# Nanobody recognition of a DUF736 domain-containing protein

The target, a DUF736 domain-containing protein from Alphaproteobacteria: MSTIGIFTANADGSFTGDIDTLALKLKKVQIRPVADKASDNHPDYRITCGKANLGAAWLKTSKEGKVYRSVRLDDPSFGRPIDAILIEMDKVETMIWSRSNGSRED

The starting nanobody, numbered sequentially along its chain: QVQLQESGGGLVQAGGSLRLSCAASGSITEPNAMTWYRQAPGKQREWVATMLSRGRTDYASSVEGRFTLSRDNAKNTVYLQMNSLKPEDTAVYYCNLNNTAGSYWGQGTQVTVSS

Structure prediction before any mutation:
Amino acid sequence: MSTIGIFTANADGSFTGDIDTLALKLKKVQIRPVADKASDNHPDYRITCGKANLGAAWLKTSKEGKVYRSVRLDDPSFGRPIDAILIEMDKVETMIWSRSNGSRED
Amino acid sequence: QVQLQESGGGLVQAGGSLRLSCAASGSITEPNAMTWYRQAPGKQREWVATMLSRGRTDYASSVEGRFTLSRDNAKNTVYLQMNSLKPEDTAVYYCNLNNTAGSYWGQGTQVTVSS
Repeated sequence: MSTIGIFTANADGSFTGDIDTLALKLKKVQIRPVADKASDNHPDYRITCGKANLGAAWLKTSKEGKVYRSVRLDDPSFGRPIDAILIEMDKVETMIWSRSNGSRED
Repeated sequence: QVQLQESGGGLVQAGGSLRLSCAASGSITEPNAMTWYRQAPGKQREWVATMLSRGRTDYASSVEGRFTLSRDNAKNTVYLQMNSLKPEDTAVYYCNLNNTAGSYWGQGTQVTVSS
């Protein structure tokens, strides 16, 4: 598992931060709540950088009761989608990449 | 800023029922998660159940089938219906709201289940 970004949680319910991997250097990434939540399949957040749509996120609870966001980043320039989680670590919202669908416990 | 107030605790015989309420006020943004935790004296705080703002519910295995979450959106209130109570359910029950802006806690309500 690797840290790929650090985010600030904003009072309006959004997150703002940077994503920094070997190949992906994005500043001012925004994770914003979506207003229309018609079903569990619809994302809770939309993720953008400038005008580019980077993906989506979903509010989740682990089997031990930890609240986190499941993140999927997908852009035509990516070879494949990037799966991550957004979770508070040491009072900092941290985006963590994983090769498998795992939960992160606090 | 969010404020939470728990209510509905009390003393009940084993096998009985109680309904806890968690009323939220202030700037309640979505998406959020409203969670019940409990803590018995000398024990670590234990997760009980979570309702996501979209309505999905999750329960700890120790309470699944006995406890049920519901909500009244007009009152910004989540309820925990506790049935078939056991002495092991004796604890202070705390409500938590987690949203992007923060994590907020109530002061707790005592539940005591006698044998």

All structures and outcomes described here were predicted by computation, and none has been tested experimentally.

1. The first variant carried T100→V in CDR3. Of this variant and the template (the best design so far, here the starting nanobody), the template was predicted to bind better. T100 had rested against the target's A9, G13 and F15, with hydrogen bonds to Y45 and the backbone of G13. Valine has nearly the shape of threonine but no hydroxyl, and the variant could not be placed reliably on the target. This suggested that the site needed a polar group as well as a fit.

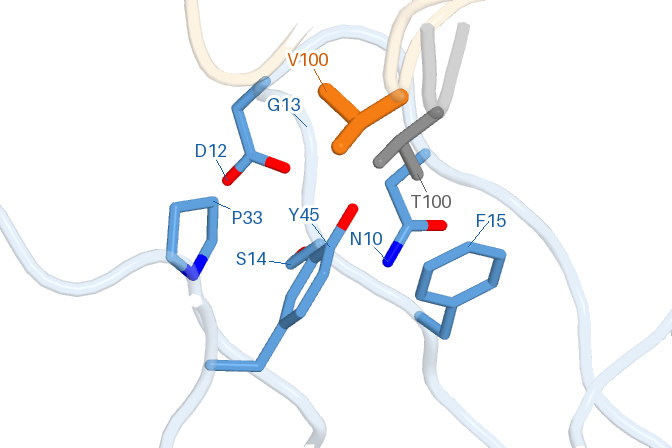
T100→V laid onto the earlier design's pose near target G13, F15 and Y45, with the old side chain gray, the new one orange and target residues blue. In every panel, a dashed line is a polar contact in that particular model; the description keeps to bonds found in a majority of the models.

2. The pair N32→Y/T100→L, in CDR1 and CDR3, counted as a loss for predicted binding. N32 had only grazed the target's L59, whereas T100 had been hydrogen-bonded to its G13 and Y45. Both replacements added bulk, and leucine again removed the hydroxyl. No dependable binding geometry emerged, and the effects of the two mutations could not be separated.

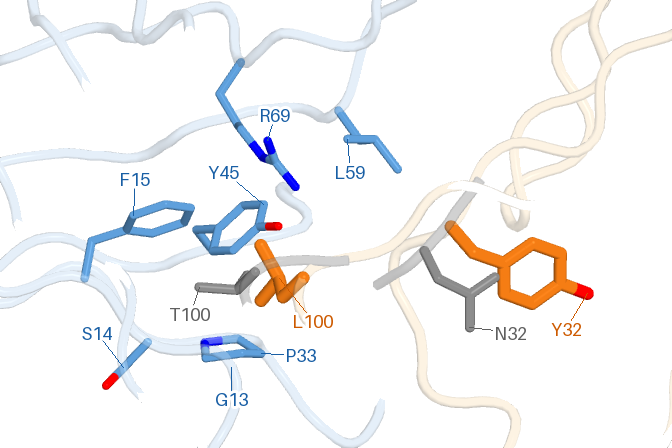
N32→Y/T100→L, with target residues including G13, F15, Y45 and L59.

3. As a result of G55→S/N98→Y, in CDR2 and CDR3, predicted affinity rose sharply, and this variant became the template. Y98 kept the contact that asparagine had made with the target's V67 and added a hydrogen bond to its R69. S55 brushed target K37 and D40, where glycine had made no steady contact. Elsewhere, the binder's L52 gained contact with target K60, and its R56 no longer lay near that like charge. Tyrosine's long, hydroxyl-tipped ring offered a plausible explanation, although neither mutation was tried alone.

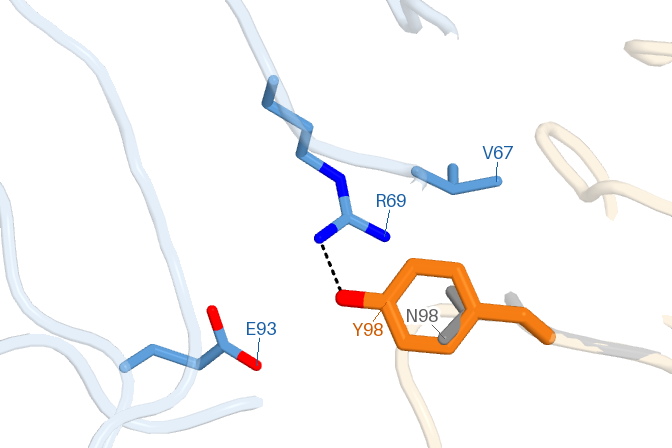
N98→Y, with target V67, R69 and E93.

4. With L52→D/Y98→P in CDR2 and CDR3, modelled binding was far weaker than for the template. L52 had lain against the target's L59 and K60, and Y98 had engaged its V67 and R69. Aspartate put a charge on a largely nonpolar contact, while proline removed the ring and hydroxyl and constrained the backbone. Either could have accounted for the failure to find a reliable pose.

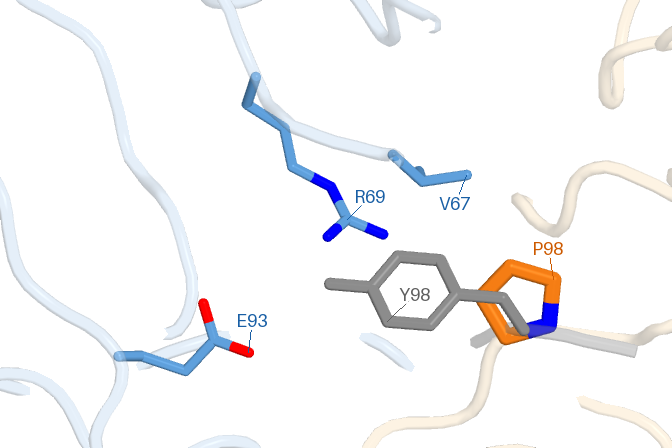
Y98→P, with target V67, R69 and E93.

5. Between the template and the R54→M variant, altered in CDR2, the template was the better predicted binder by a wide margin. R54 had hydrogen-bonded to the target backbone at V34 and A35 and leaned against K37. Methionine is also long and flexible, but it lacks arginine's charge and its hydrogen-bond donors. The variant's placement was uncertain, which suggested that this stretch of target called for the guanidinium group rather than length alone.

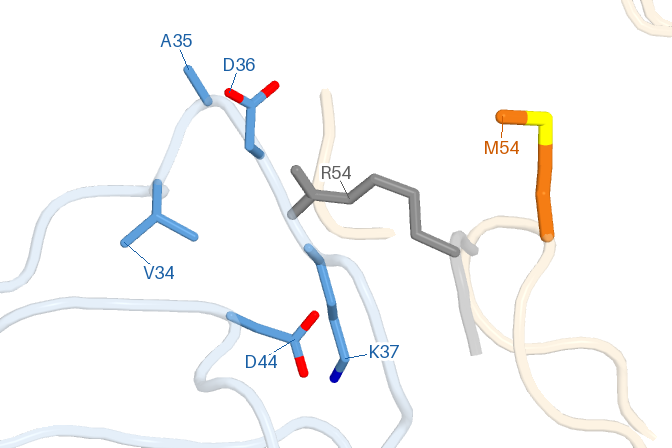
R54→M laid onto the earlier design's pose, with target V34, A35, K37 and D44.

6. The combination E30→G/R56→K/A101→T, one mutation in each CDR, ranked as a gain for predicted binding and was adopted as the template. E30 and R56 had made only glancing contact with target P33 and D40, respectively, and their replacements made no steady contact. T101 reached the target's A11, whereas alanine had held no lasting contact. The binder's Y98 also settled against target R69 and its T100 regained a hydrogen bond to Y45, while its R54 let go of V34 and K37. The benefit could not be assigned to any one mutation.

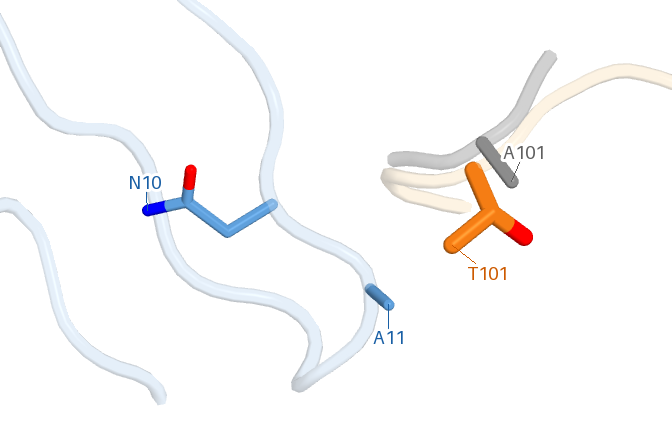
A101→T, with target N10 and A11.

7. Following S53→I/T100→V, in CDR2 and CDR3, computed affinity fell steeply. Position 53 stayed at the margin, skimming target K37 and D44 instead of D44 and L59. V100 still fitted against the target's A9, G13 and F15, but the hydrogen bonds to G13 and Y45 were gone, and the binder's T101 lost target A11. Isoleucine may have contributed, but the result agreed with the first variant in suggesting that shape could not stand in for the hydroxyl.

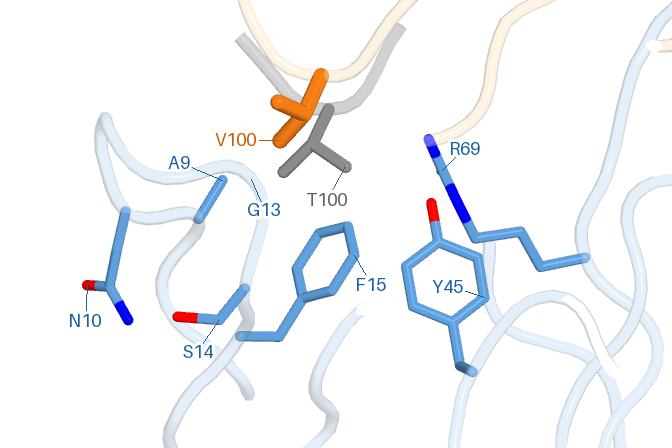
T100→V, with target residues including A9, G13, F15 and Y45.

8. With P31→L/S55→G in CDR1 and CDR2, binding was expected to be much weaker than for the template, and no trustworthy pose was obtained. P31 had nestled among the target's P33, D44, Y45 and L59, while S55 had only just reached its D40. Replacing a compact, rigid ring with leucine may have spoiled both the fit and the loop's shape. The return to glycine at position 55 could also have played a part.

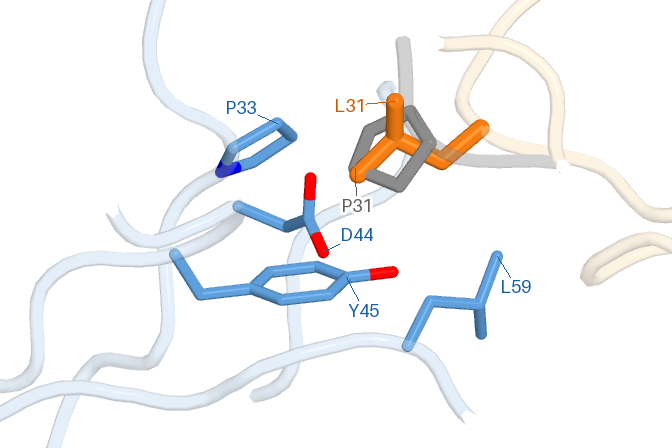
P31→L, with target P33, D44, Y45 and L59.

9. Of the T100→R variant and the template, the predictions favored the template. Arginine still touched the target's G13, but it gave up A9 and F15 along with threonine's hydrogen bonds. The binder's A33 also parted from target V67, and its D58 from T61. New contacts by the binder's W47, T50 and R54 evidently did not compensate. Polarity alone therefore seemed insufficient at position 100, where the side chain probably also had to be short.

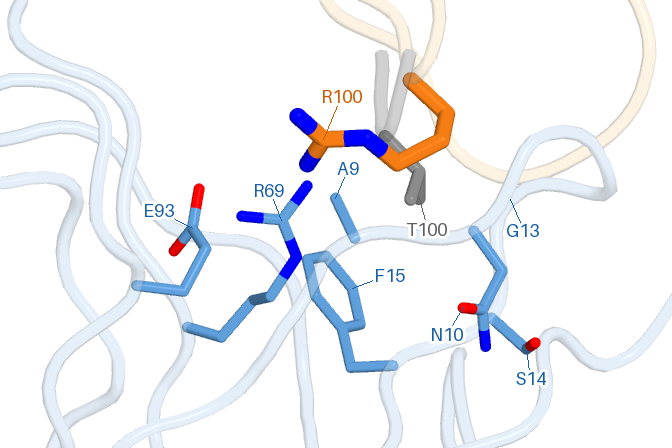
T100→R, with target residues including A9, G13, F15 and R69.

10. The CDR3 mutation S103→H scored as an improvement in predicted binding and was carried into the template. Serine had made no steady contact, whereas histidine formed a hydrogen bond to the target's E88. Its imidazole reaches farther and can donate to a carboxylate. The binder's Y98 also gained a hydrogen bond to target E93. These gains apparently outweighed the loss of the bond from binder T100 to target Y45 and of the contact between binder T101 and target A11.

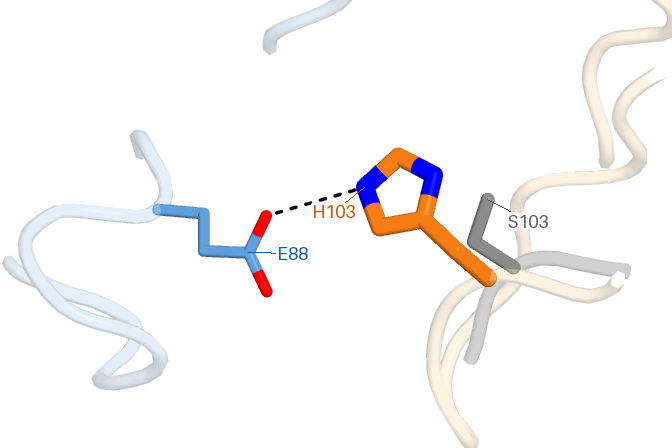
S103→H, with target E88.

11. As a result of S53→G/D58→K/T100→R, spanning CDR2 and CDR3, predicted affinity decreased. G53 brushed target D40 rather than L59, and K58 hydrogen-bonded to the backbone of target T61, against which aspartate had rested. R100 left the target's A9, G13 and F15 for D12. The binder shifted, gaining backbone bonds to target A35 and A38 but losing those from Y98 to target E93 and from H103 to target E88. The new bonds seemed a poor exchange for the CDR3 contacts.

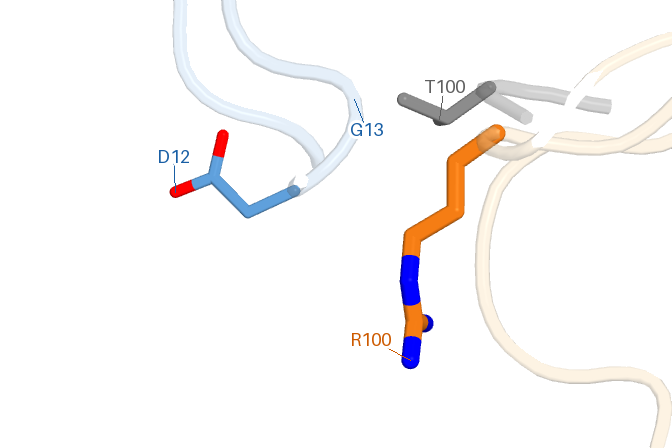
T100→R, with the old binder laid onto the new pose beside target D12 and G13.

12. With T100→R alone on the H103-containing template, modelled binding was weaker than before. Arginine again lay against the target's D12 in place of threonine's contacts with A9, G13 and F15. The binder moved, losing its hydrogen bonds to target E88 and E93 and the contact between its A33 and target V67. This single mutation thus reproduced the main losses of the preceding variant, suggesting that T100 helped hold the rest of the interface in register.

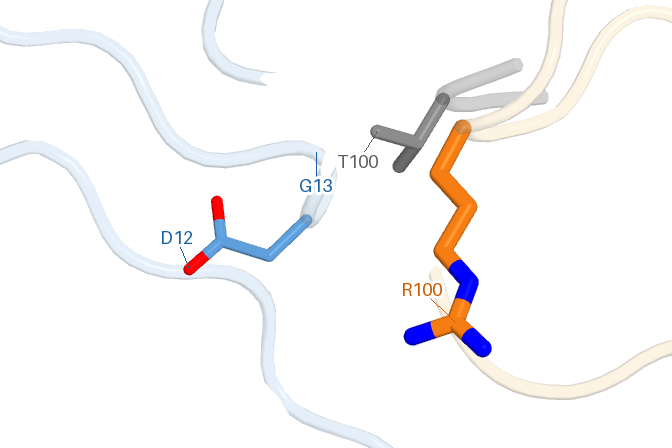
T100→R, with target D12 and G13 and the old binder superposed on the new pose.

13. When the L52→I/T100→R variant was compared with the template, the better predicted binder was the template. I52 preserved leucine's contacts with the target's L59 and K60. R100 touched target G13 but lost the backbone hydrogen bond, along with A9 and F15. The pose shifted, separating the binder's A33, W47 and D58 from target V67, G65 and T61, respectively. The decline matched that seen with arginine alone and left the effect of isoleucine unclear.

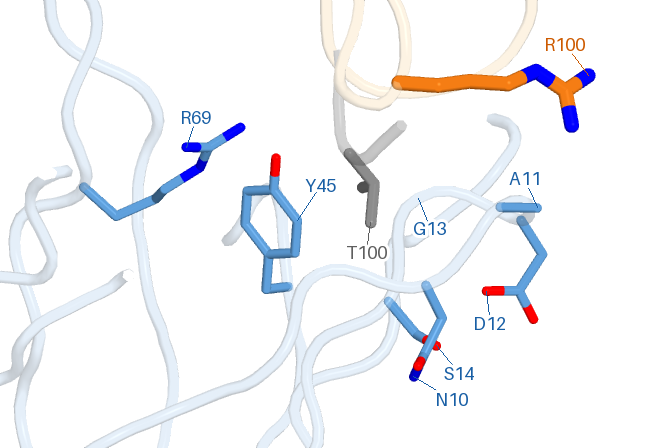
T100→R, with target residues including D12, G13, S14 and Y45.

14. The CDR3 mutation Y98→H amounted to a large loss for predicted binding. Tyrosine had lain against the target's V67 and R69 and hydrogen-bonded to R69 and E93. Histidine kept only the V67 contact, and the binder's H103 also lost its bond to target E88. Although aromatic and polar, histidine was probably too short to reach the charged pair, as asparagine had been. This variant isolated the importance of tyrosine at position 98.

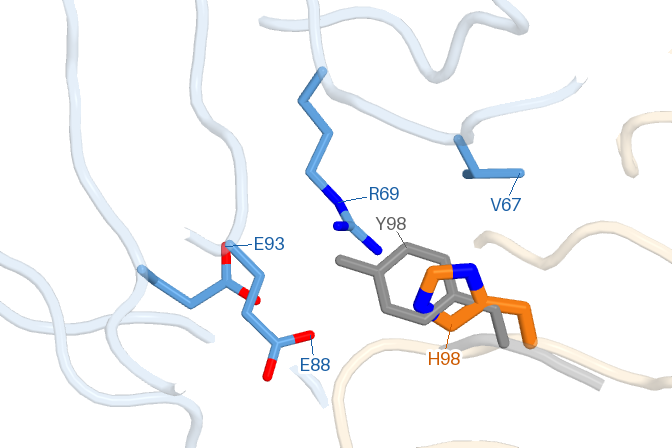
Y98→H, with target V67, R69, E88 and E93.

15. As a result of L52→I alone, in CDR2, computed affinity declined. Isoleucine kept the contact with the target's L59 but lost that with K60. The binder's K56 came close to K60, an unfavorable pairing of positive charges, although its S55 gained a hydrogen bond to target D40. Branching nearer the backbone may have made for a poorer fit. That inference was tentative, since I52 had reached K60 in the shifted pose of variant 13.

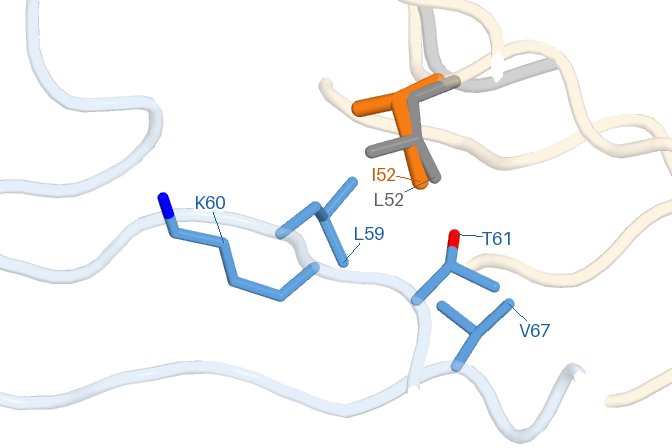
L52→I, with target L59, K60, T61 and V67.

16. With N32→Q in CDR1, predicted binding was weaker than for the template. Both amides made only marginal contact with the target's L59. The binder's W47 gained contact with target T61, and its S55 a hydrogen bond to target D40. The contacts did not explain the decline.

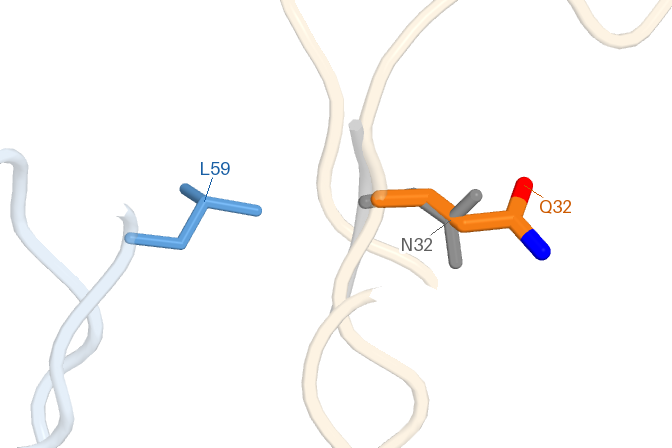
N32→Q, with target L59.

17. Of the template and the S53→G/T100→R variant, altered in CDR2 and CDR3, the template was expected to bind better. G53 grazed target D40 instead of L59, and R100 lay against target D12 and G13 without threonine's backbone hydrogen bond. The binder shifted and again lost its contacts from A33 to target V67, Y98 to E93 and H103 to E88. The extra flexibility of glycine did not offset the disruption seen with arginine alone.

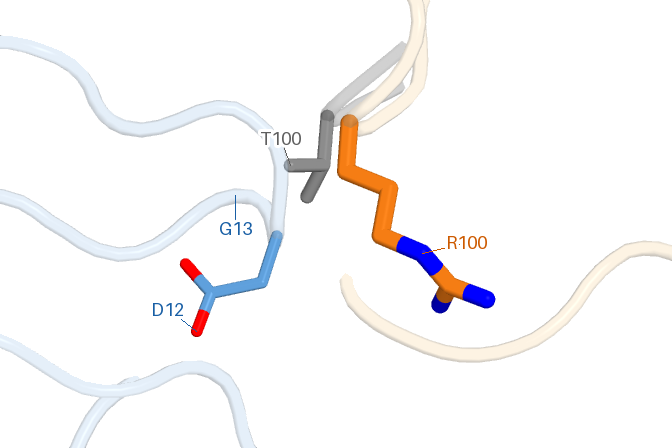
T100→R near target D12 and G13, with the old binder laid onto the new pose.

The best design overall was variant 10, which carried E30→G/G55→S/R56→K/N98→Y/A101→T/S103→H. It was predicted to bind far better than the starting nanobody, and its interface was modelled with confidence.

Its sequence was: QVQLQESGGGLVQAGGSLRLSCAASGSITGPNAMTWYRQAPGKQREWVATMLSRSKTDYASSVEGRFTLSRDNAKNTVYLQMNSLKPEDTAVYYCNLYNTTGHYWGQGTQVTVSS

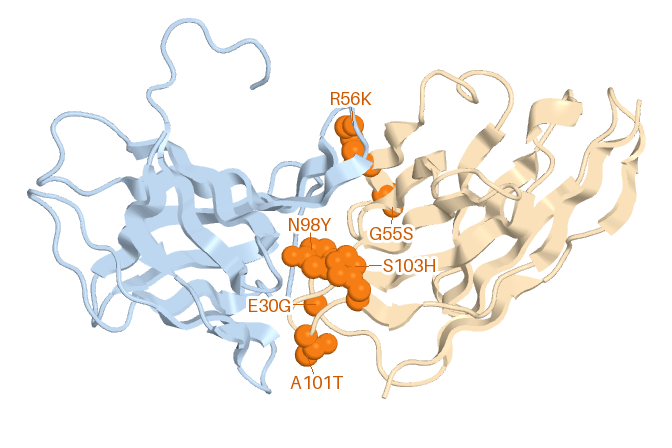
The final complex, with the target pale blue, the binder pale orange and the side chains that differ from the start as orange spheres.

For this target, the predictions favored a CDR3 that combined close fit with well-placed hydrogen bonds. Position 98 called for tyrosine, whose ring covered target V67 and R69 while its hydroxyl could reach R69 and E93. Position 100 called for small, polar threonine, seated against target A9, G13 and F15 and bonded to the G13 backbone. Histidine at position 103 extended the interface to target E88.

In CDR2, the predictions favored leucine at position 52, against target L59 and K60, and arginine at position 54. The partners of R54 varied between models, but in the final design it formed a salt bridge with target D44, bonded to the backbone of D40 and H42 and lay against W58, despite the nearby positive charge of K37. In CDR1, compact P31 fitted among target P33, D44, Y45 and L59, although it was never mutated alone. The binder's A33, W47 and D58 completed the surface at target V67, E64 and G65, and T61, respectively.

The changes to avoid, on these predictions, were nonpolar or long side chains at position 100, a shorter ring at 98 and the loss of arginine's charged head at 54. Even the conservative L52→I and N32→Q were disfavored, and new contacts elsewhere did not make up for disturbing the CDR3 anchors.